A glutamine near the start of a helix, between a lysine and a glutamate, is the landmark of this site, where charged and hydrophobic side chains lie close together. The target was an HU family DNA-binding protein from an unclassified Exiguobacterium, and the binder was a nanobody.

Target sequence: MNRSEFAGELAKDLGLDKQEAISLIDIVFERLIKEVLTEGKVTLSNFGSFELKTRKPTVRKNPNTGEPVVVPERYNIAFKTSRTVKKRVNERINKAKGVNA

Starting nanobody: EVQLQASGGGLVQPGGSLRLSCAASGITSDNYLMSWYRQAPGKQREVVATINSYGGTYYQDSVEGRFTISRDMAKNTVYLQMNSLKPEDTAVYFCNALEIGSSLTRYWGQGTQVTVSS

This is the structural model for those sequences.
């Protein structure tokens, strides 16, 4: 399922046009990115947390020439699922397999 | 009370251009979508272009590359620049706001007629 297909399902759930649902998805993630950059971390209860990660500059070997190449400081957002989501996922999968705790 | 006032419609030849305006008042939320819809005779109303509060723009496939949605934050006004107009673009055009708060609330402006005819 790609972004467009996901937006189509969301549009049905909300009674929106697909184009509007795509825009709402982008608003959610744009807000999320903005707050992670401002606060360093965003925690959404019962879902997970998003944290800004900074990687220091390093030197790597060019795979074509073998010469050193400086890899500059890099940034990313790391996601961790909440305990609630982990529990729910395992319960649903185990129930589907006929395994009970 | 939220009010949306659309203007700028008219009669134009194929290949021509028009610019629609939608002035908004009364929106109190920081987060909303502004869209242009159109309705041709005997057809359902369809979304044409959307702009969000972060400046992201979205277009129906049939108008992408020809139409441009934009906004003036100071005037609280949304525009639709329509270029390379075709007879199939003939419709009543409506502006719409989708206000994002504790629920999703939709507001409609009055329509403005766009006619593309030789």
């Amino acid at each position: 399922m790609n972004r467009s297909e996901f937006a189509g399902e969301l549009a049905k759930d909300l009674g929106l046009d697909k184009q509007e649902a795509i825009s709402l998805i982008d608003i959610v993630f744009e807000r999320l990115i903005k707050e992670v950059l401002t606060e360093g971390k965003v925690t959404l209860s019962n879902f997970g947390s998003f944290e800004l990660k900074t990687r220091k500059p390093t030197v790597r070997k060019n795979p074509n020439t073998g010469e050193p190449v400086v890899v500059p400081e890099r940034y990313n957002i790391a996601f961790k699922t909440s305990r609630t989501v982990k529990k729910r996922v395992n319960e649903r999968i185990n129930k589907a397999k006929g395994v009970n705790a | 009370e939220v009010q949306l006032q659309a203007s700028g419609g008219g009669l134009v030849q194929p290949g021509g251009s028009l610019r629609l305006s939608c002035a908004a008042s009364g929106i109190t939320s920081d987060n909303y979508l502004m869209s242009w819809y159109r309705q041709a005779p005997g057809k359902q109303r369809e979304v044409v272009a959307t702009i969000n509060s972060y400046g992201g723009t979205y277009y129906q496939d049939s108008v992408e590359g020809r139409f441009t949605i934009s906004r003036d934050m100071a005037k609280n006004t949304v525009y639709l620049q329509m270029n390379s107009l075709k007879p199939e673009d003939t419709a009543v055009y409506f502006c719409n706001a989708l206000e994002i708060g504790s629920s999703l609330t939709r507001y409609w402006g009055q329509g403005t007629q766009v006619t593309v005819s030789s």

All structures and outcomes here were computed, with each effect on binding read from a modelled complex and never measured. Numbering runs sequentially along each chain and follows no antibody scheme. Each step mutated the incumbent, meaning the best design so far. The starting nanobody could not be placed on the target with confidence.

The first step, L104R in the nanobody's CDR3, was predicted to weaken binding. It exchanged a hydrophobic side chain for a long, positively charged one. Neither version had a reliable position on the target, so contacts could not explain the difference, and leucine stayed.

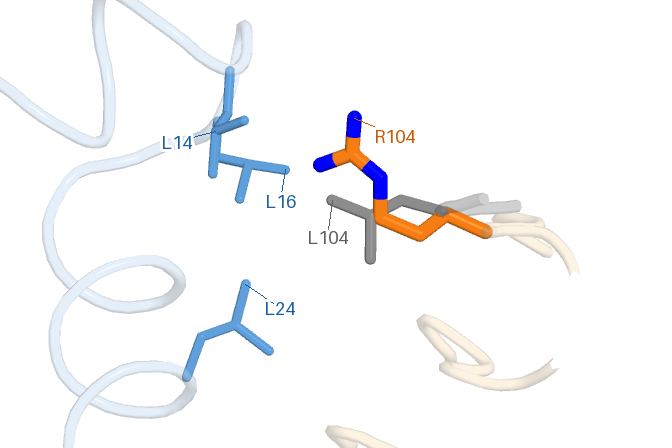
L104R near target L14, L16 and L24, with the old side chain in gray, the new one in orange and target residues in blue. These views use one predicted model apiece and draw its polar contacts as dashes; a bond that most other predictions lack is treated as absent in the text.

With Y54E in CDR2, predicted affinity fell. An aromatic ring gave way to a negative charge, and the binding mode remained too uncertain to say what the glutamate met. The starting design remained the incumbent.

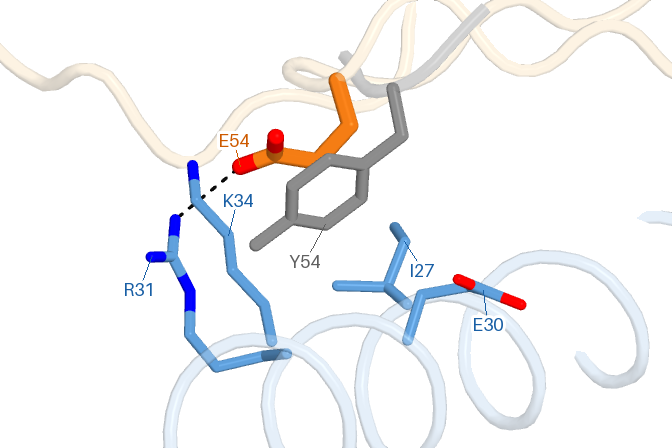
Y54E with target I27, E30, R31 and K34.

Y54F was predicted to strengthen binding and was carried forward. The complex now had a credible arrangement, with F54 lying against target I27, E30, R31 and K34. Three of those are charged, but their side chains have hydrocarbon stems that can support a ring. Since phenylalanine outdid both tyrosine and glutamate, this patch probably prefers a side chain without a polar tip.

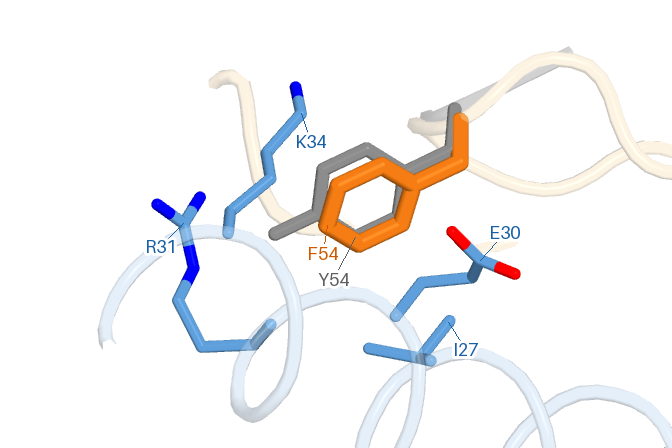
Y54F with target I27, E30, R31 and K34.

Removing another CDR2 hydroxyl with Y59F was predicted to be harmless, though no improvement. Either ring only grazed target Q19, so the hydroxyl apparently had little to do at the interface. The incumbent kept Y59.

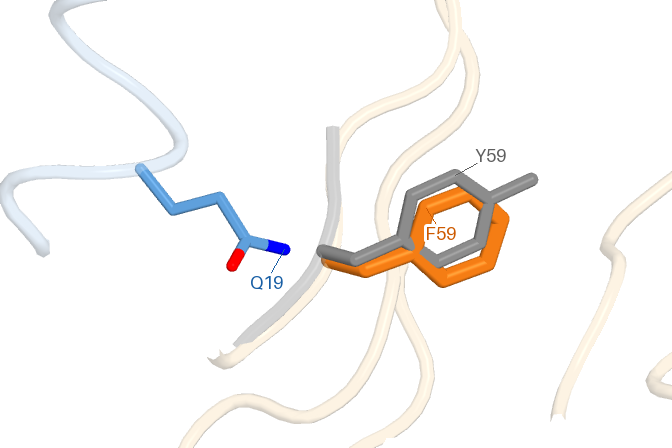
Y59F beside target Q19.

In CDR1, L33M was expected to enhance affinity, and it joined the incumbent. Methionine rested on target E20, S23 and L24, just as leucine had, while nanobody L104 gained packing against target L14. The flexible, unbranched side chain may have let the surfaces settle together a little differently, but its own contacts did not explain the gain.

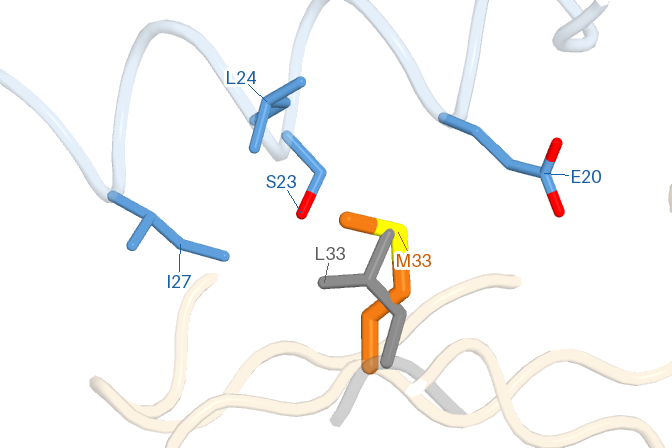
L33M with target E20, S23, L24 and I27.

T50R, in CDR2, was predicted to destabilize the complex severely and was discarded. Threonine had hydrogen-bonded to target Q19, whereas the arginine variant had no dependable placement at all. Acidic target residues D17 and E20 lie nearby, but a complementary charge is of little use if the side chain cannot fit, which was plausibly the trouble here.

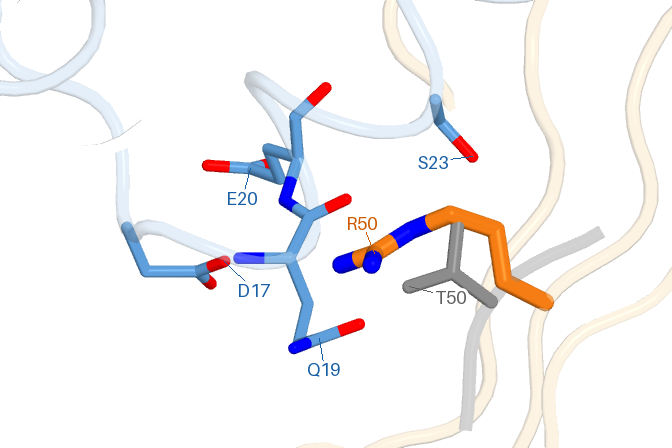
T50R with target D17, Q19, E20 and S23.

The next step paired F54L with Y59T, both in CDR2, and predicted affinity fell sharply. In the incumbent, F54 had covered target I27, E30 and R31, and Y59 had brushed Q19. With both rings gone, the model no longer docked convincingly. Losing the broad face of F54 was a reasonable suspect, but neither mutation was tested alone, so the blame could not be assigned. Both were dropped.

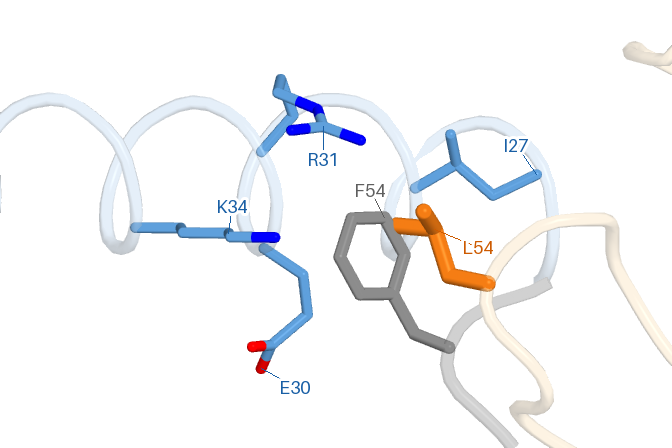
F54L with target I27, E30, R31 and K34.

T50Q was expected to reduce affinity greatly. The threonine's hydrogen bond to target Q19 gave way to a complex with no trustworthy geometry. Glutamine can both donate and accept hydrogen bonds, but it carries those groups farther from the backbone, so polarity alone seemed insufficient here. T50 was retained.

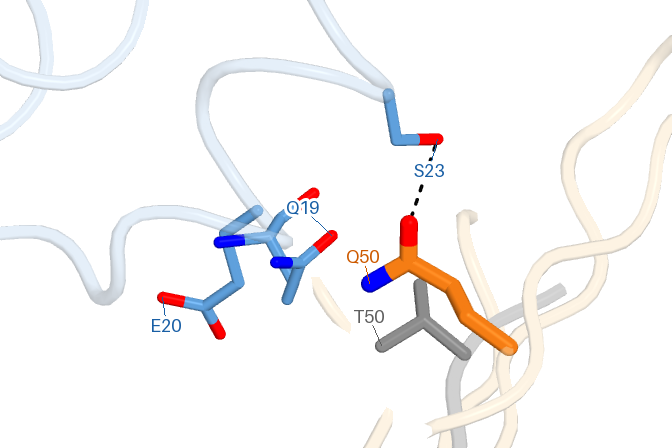
T50Q with target Q19, E20 and S23.

Y58P, also in CDR2, was predicted to be very harmful and was not kept. Y58 had packed along target Q19, I22, S23 and D26, hydrogen-bonding to Q19 through its backbone and to D26 through its side chain. The proline variant could not be positioned reliably. Proline lacks both the ring hydroxyl and a backbone NH, and it restricts the chain's shape, so it may have undone several things at once.

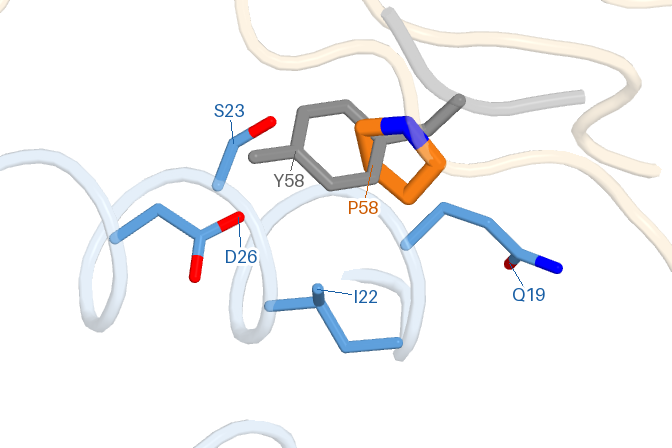
Y58P with target Q19, I22, S23 and D26.

With Y58L, predicted affinity fell, though less steeply. Leucine preserved the backbone hydrogen bond to target Q19 and the packing on Q19, I22 and S23. It lost all contact with D26, and nanobody L104 came away from target L14. Hydrophobic bulk appeared to do only part of the tyrosine's job, and Y58 stayed.

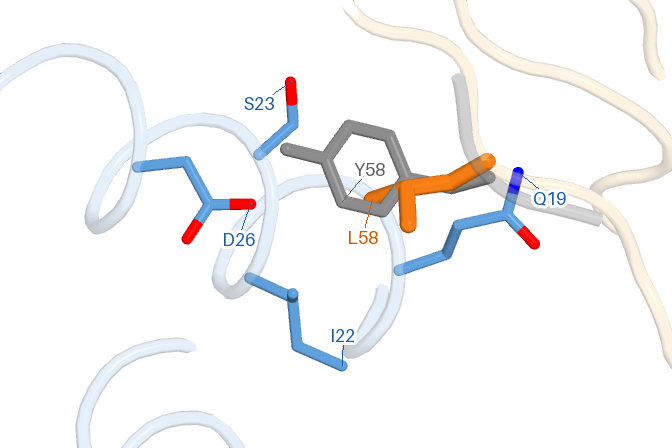
Y58L with target Q19, I22, S23 and D26.

Back in CDR1, M33T left predicted affinity essentially unchanged. Methionine's packing on target E20, S23 and L24 shrank to glancing contact with S23 and I27. That so much could be given up at no clear cost suggested that packing at this position was not essential. With no gain on offer, M33 remained.

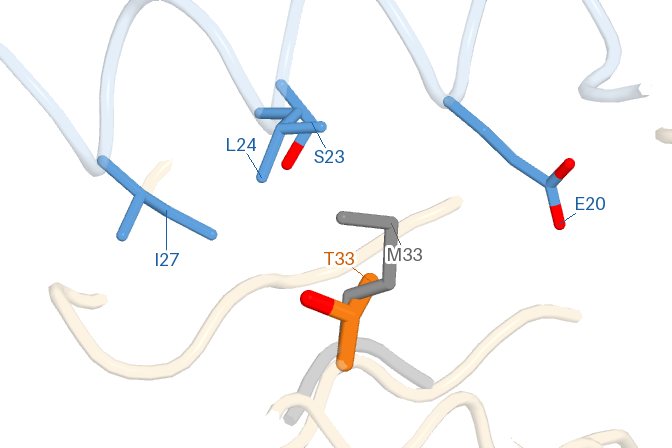
M33T with target E20, S23, L24 and I27.

M33I was predicted to weaken binding and was set aside. Isoleucine packed on target S23, L24 and I27 but no longer on E20. Elsewhere, nanobody N52 lost its hydrogen bond to S23, nanobody Q60 lost its backbone hydrogen bond to Q19, and L104 left L14. Branching next to the backbone could not be the whole cause, because threonine has it too. More likely, a branched side chain of this size nudged its neighbours out of position, which flexible methionine and small threonine could avoid.

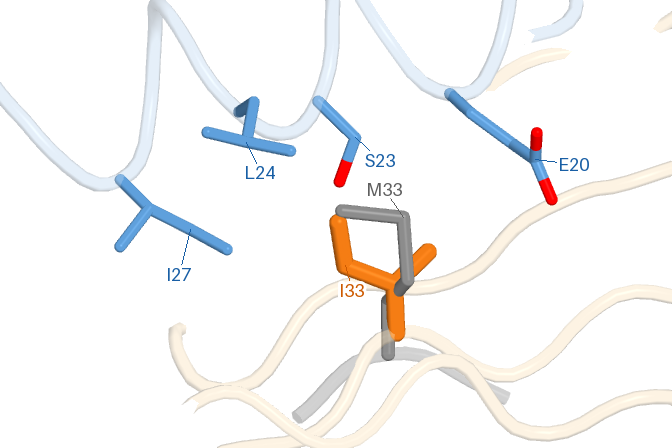
M33I with target E20, S23, L24 and I27.

For Y58H, the prediction was reduced affinity. Histidine kept the backbone hydrogen bond to target Q19, the packing on Q19, I22 and S23, and even a hydrogen bond to D26. Only the packing against D26 disappeared. Taken with the leucine result, this suggested that tyrosine's size and reach mattered as well as its hydrogen bond. The incumbent held.

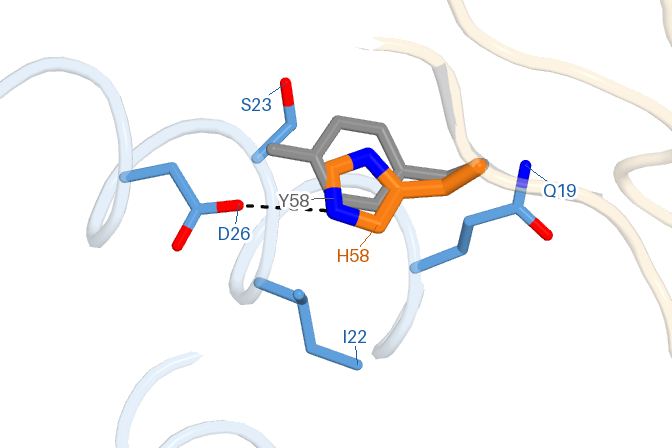
Y58H with target Q19, I22, S23 and D26.

S53D in CDR2 was predicted to be neutral. Serine had made only marginal contact with target I27, and aspartate made no lasting contact with the target. A charge without a partner seemed to matter little at this edge of the interface, and serine was left in place.

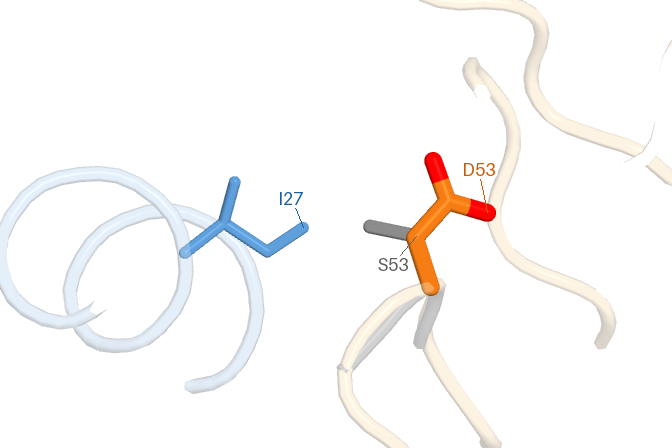
S53D beside target I27.

Predicted affinity rose with G56N in CDR2, which produced a new incumbent. Glycine had had no stable contact, while asparagine lightly touched target D26 and E30. Meanwhile, nanobody L98 lost its packing on target L16, and L104 lost its packing on L14. An amide is a reasonable neighbour for two acidic residues, but such faint contacts hardly accounted for the gain. The result also showed that the L14 contact was not required for a better prediction.

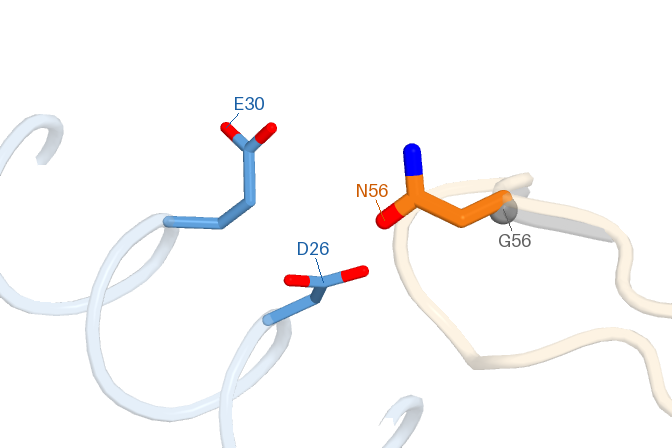
G56N with target D26 and E30.

T50N was predicted to destabilize the complex and was rejected. Threonine had both packed on and hydrogen-bonded to target Q19, whereas asparagine bonded to S23 instead. Nanobody N52 gained a hydrogen bond to the S23 backbone, but Y58 and Q60 both lost their backbone bonds to Q19. The new bonds apparently could not make up for dismantling the network around that glutamine.

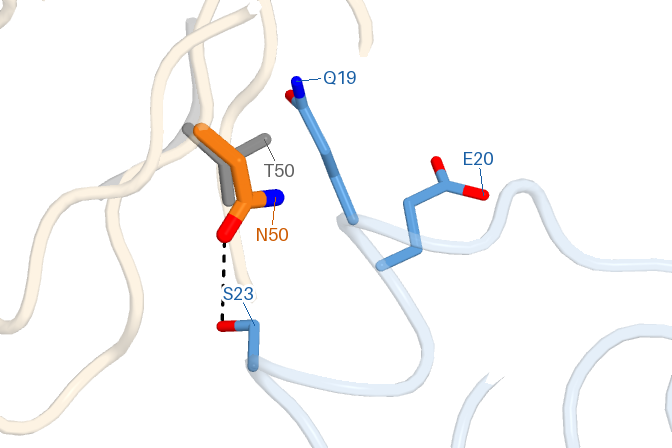
T50N with target Q19, E20 and S23.

T50M brought a large drop in predicted affinity. Threonine's packing and hydrogen bond with target Q19 gave way to a complex with no well-defined arrangement. Charged, polar and hydrophobic long side chains had now all fared very badly here, and the shorter asparagine less badly. That pattern pointed to a tight space suited to a small hydroxyl-bearing residue, and T50 stayed.

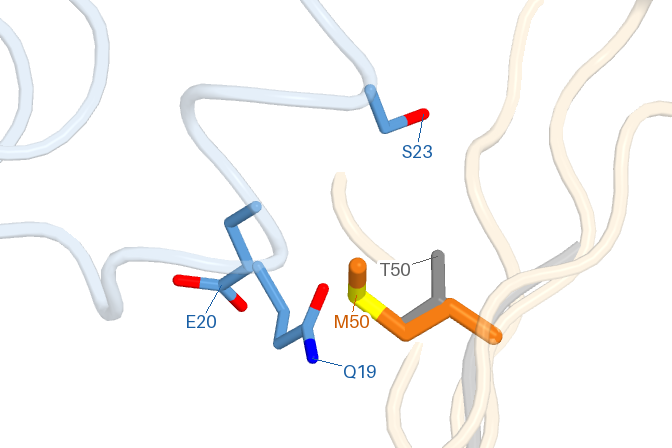
T50M with target Q19, E20 and S23.

Together, N52K and N56H in CDR2 were expected to reduce affinity drastically. N52 had hydrogen-bonded to target S23 and packed on I27, while N56 had skimmed D26 and E30. The double mutant could not be docked with any certainty. A long lysine might well have disrupted the close fit at S23, but the histidine could also have contributed. Neither was carried forward.

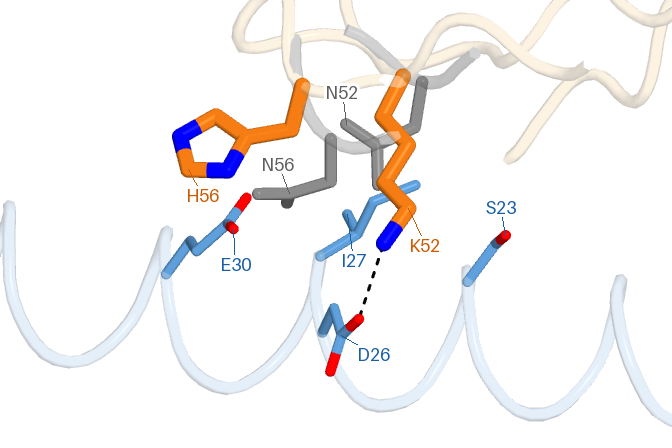
N52K and N56H with target S23, D26, I27 and E30.

Combining N31D in CDR1 with T105D in CDR3 was predicted to be helpful, and both entered the incumbent. D31 kept the asparagine's packing on target I27 and turned its hydrogen bond with R31 into a salt bridge. Position 105 had no persistent target contact before or after, and nanobody I100 gained packing on I27. The new charge pair was the most natural explanation, although the two mutations were never separated.

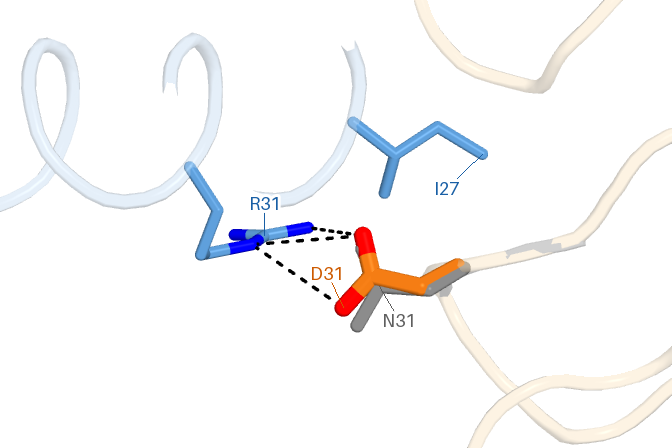
N31D with target I27 and R31.

That design was the best overall, carrying N31D, L33M, Y54F, G56N and T105D. It was predicted to bind far more strongly than the start, though its modelled interface was only moderately confident.

Final nanobody: EVQLQASGGGLVQPGGSLRLSCAASGITSDDYMMSWYRQAPGKQREVVATINSFGNTYYQDSVEGRFTISRDMAKNTVYLQMNSLKPEDTAVYFCNALEIGSSLDRYWGQGTQVTVSS

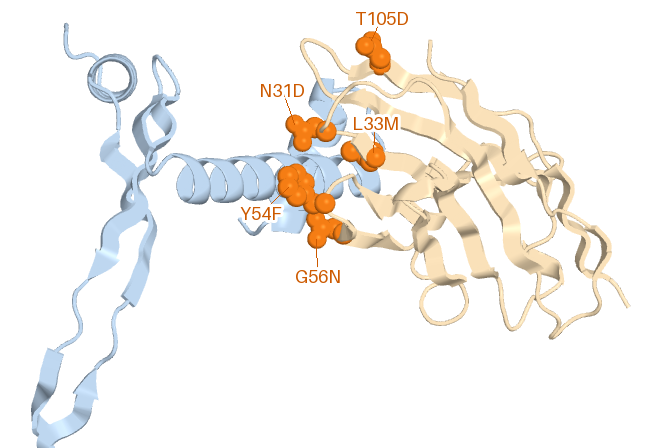
The whole final complex, with the target in pale blue, the nanobody in pale orange and side chains that differ from the start as orange spheres.

For this target, the predictions favor a binder that lies along the helix from Q19 to R31 and holds Q19 with several hydrogen bonds. In the final model, these came from the small side chain of nanobody T50 and the backbones of Y58 and Q60. Tyrosine was the preferred residue at 58, packing on target Q19, I22 and S23 while reaching D26 with its hydroxyl. Nanobody N52 supplied a short amide for target S23.

Farther along the helix, the predictions favor a nonpolar aromatic ring at nanobody position 54, over target I27, E30 and R31. Methionine suited position 33, against E20, S23 and L24, although threonine did about as well. Asparagine was preferred to glycine at 56, and an aspartate at 31 complemented target R31, with the caveat that it arrived alongside D105.

Other modelled contacts completed the interface without their value being isolated. Nanobody I100 packed on target L24 and I27, L104 packed on L16, and R106 formed a salt bridge with E20. From the framework, Y37 hydrogen-bonded to D17 and E20, and V47 rested on D17 and Q19.

The predictions argue against longer side chains at nanobody position 50, proline or smaller substitutes for tyrosine at 58, a polar tip at 54, and isoleucine at 33. Positions 53 and 59 tolerated the single mutations tried. Above all, the predictions favor keeping the hydrogen bonds around target Q19 intact, since gaining bonds nearby did not compensate for losing them.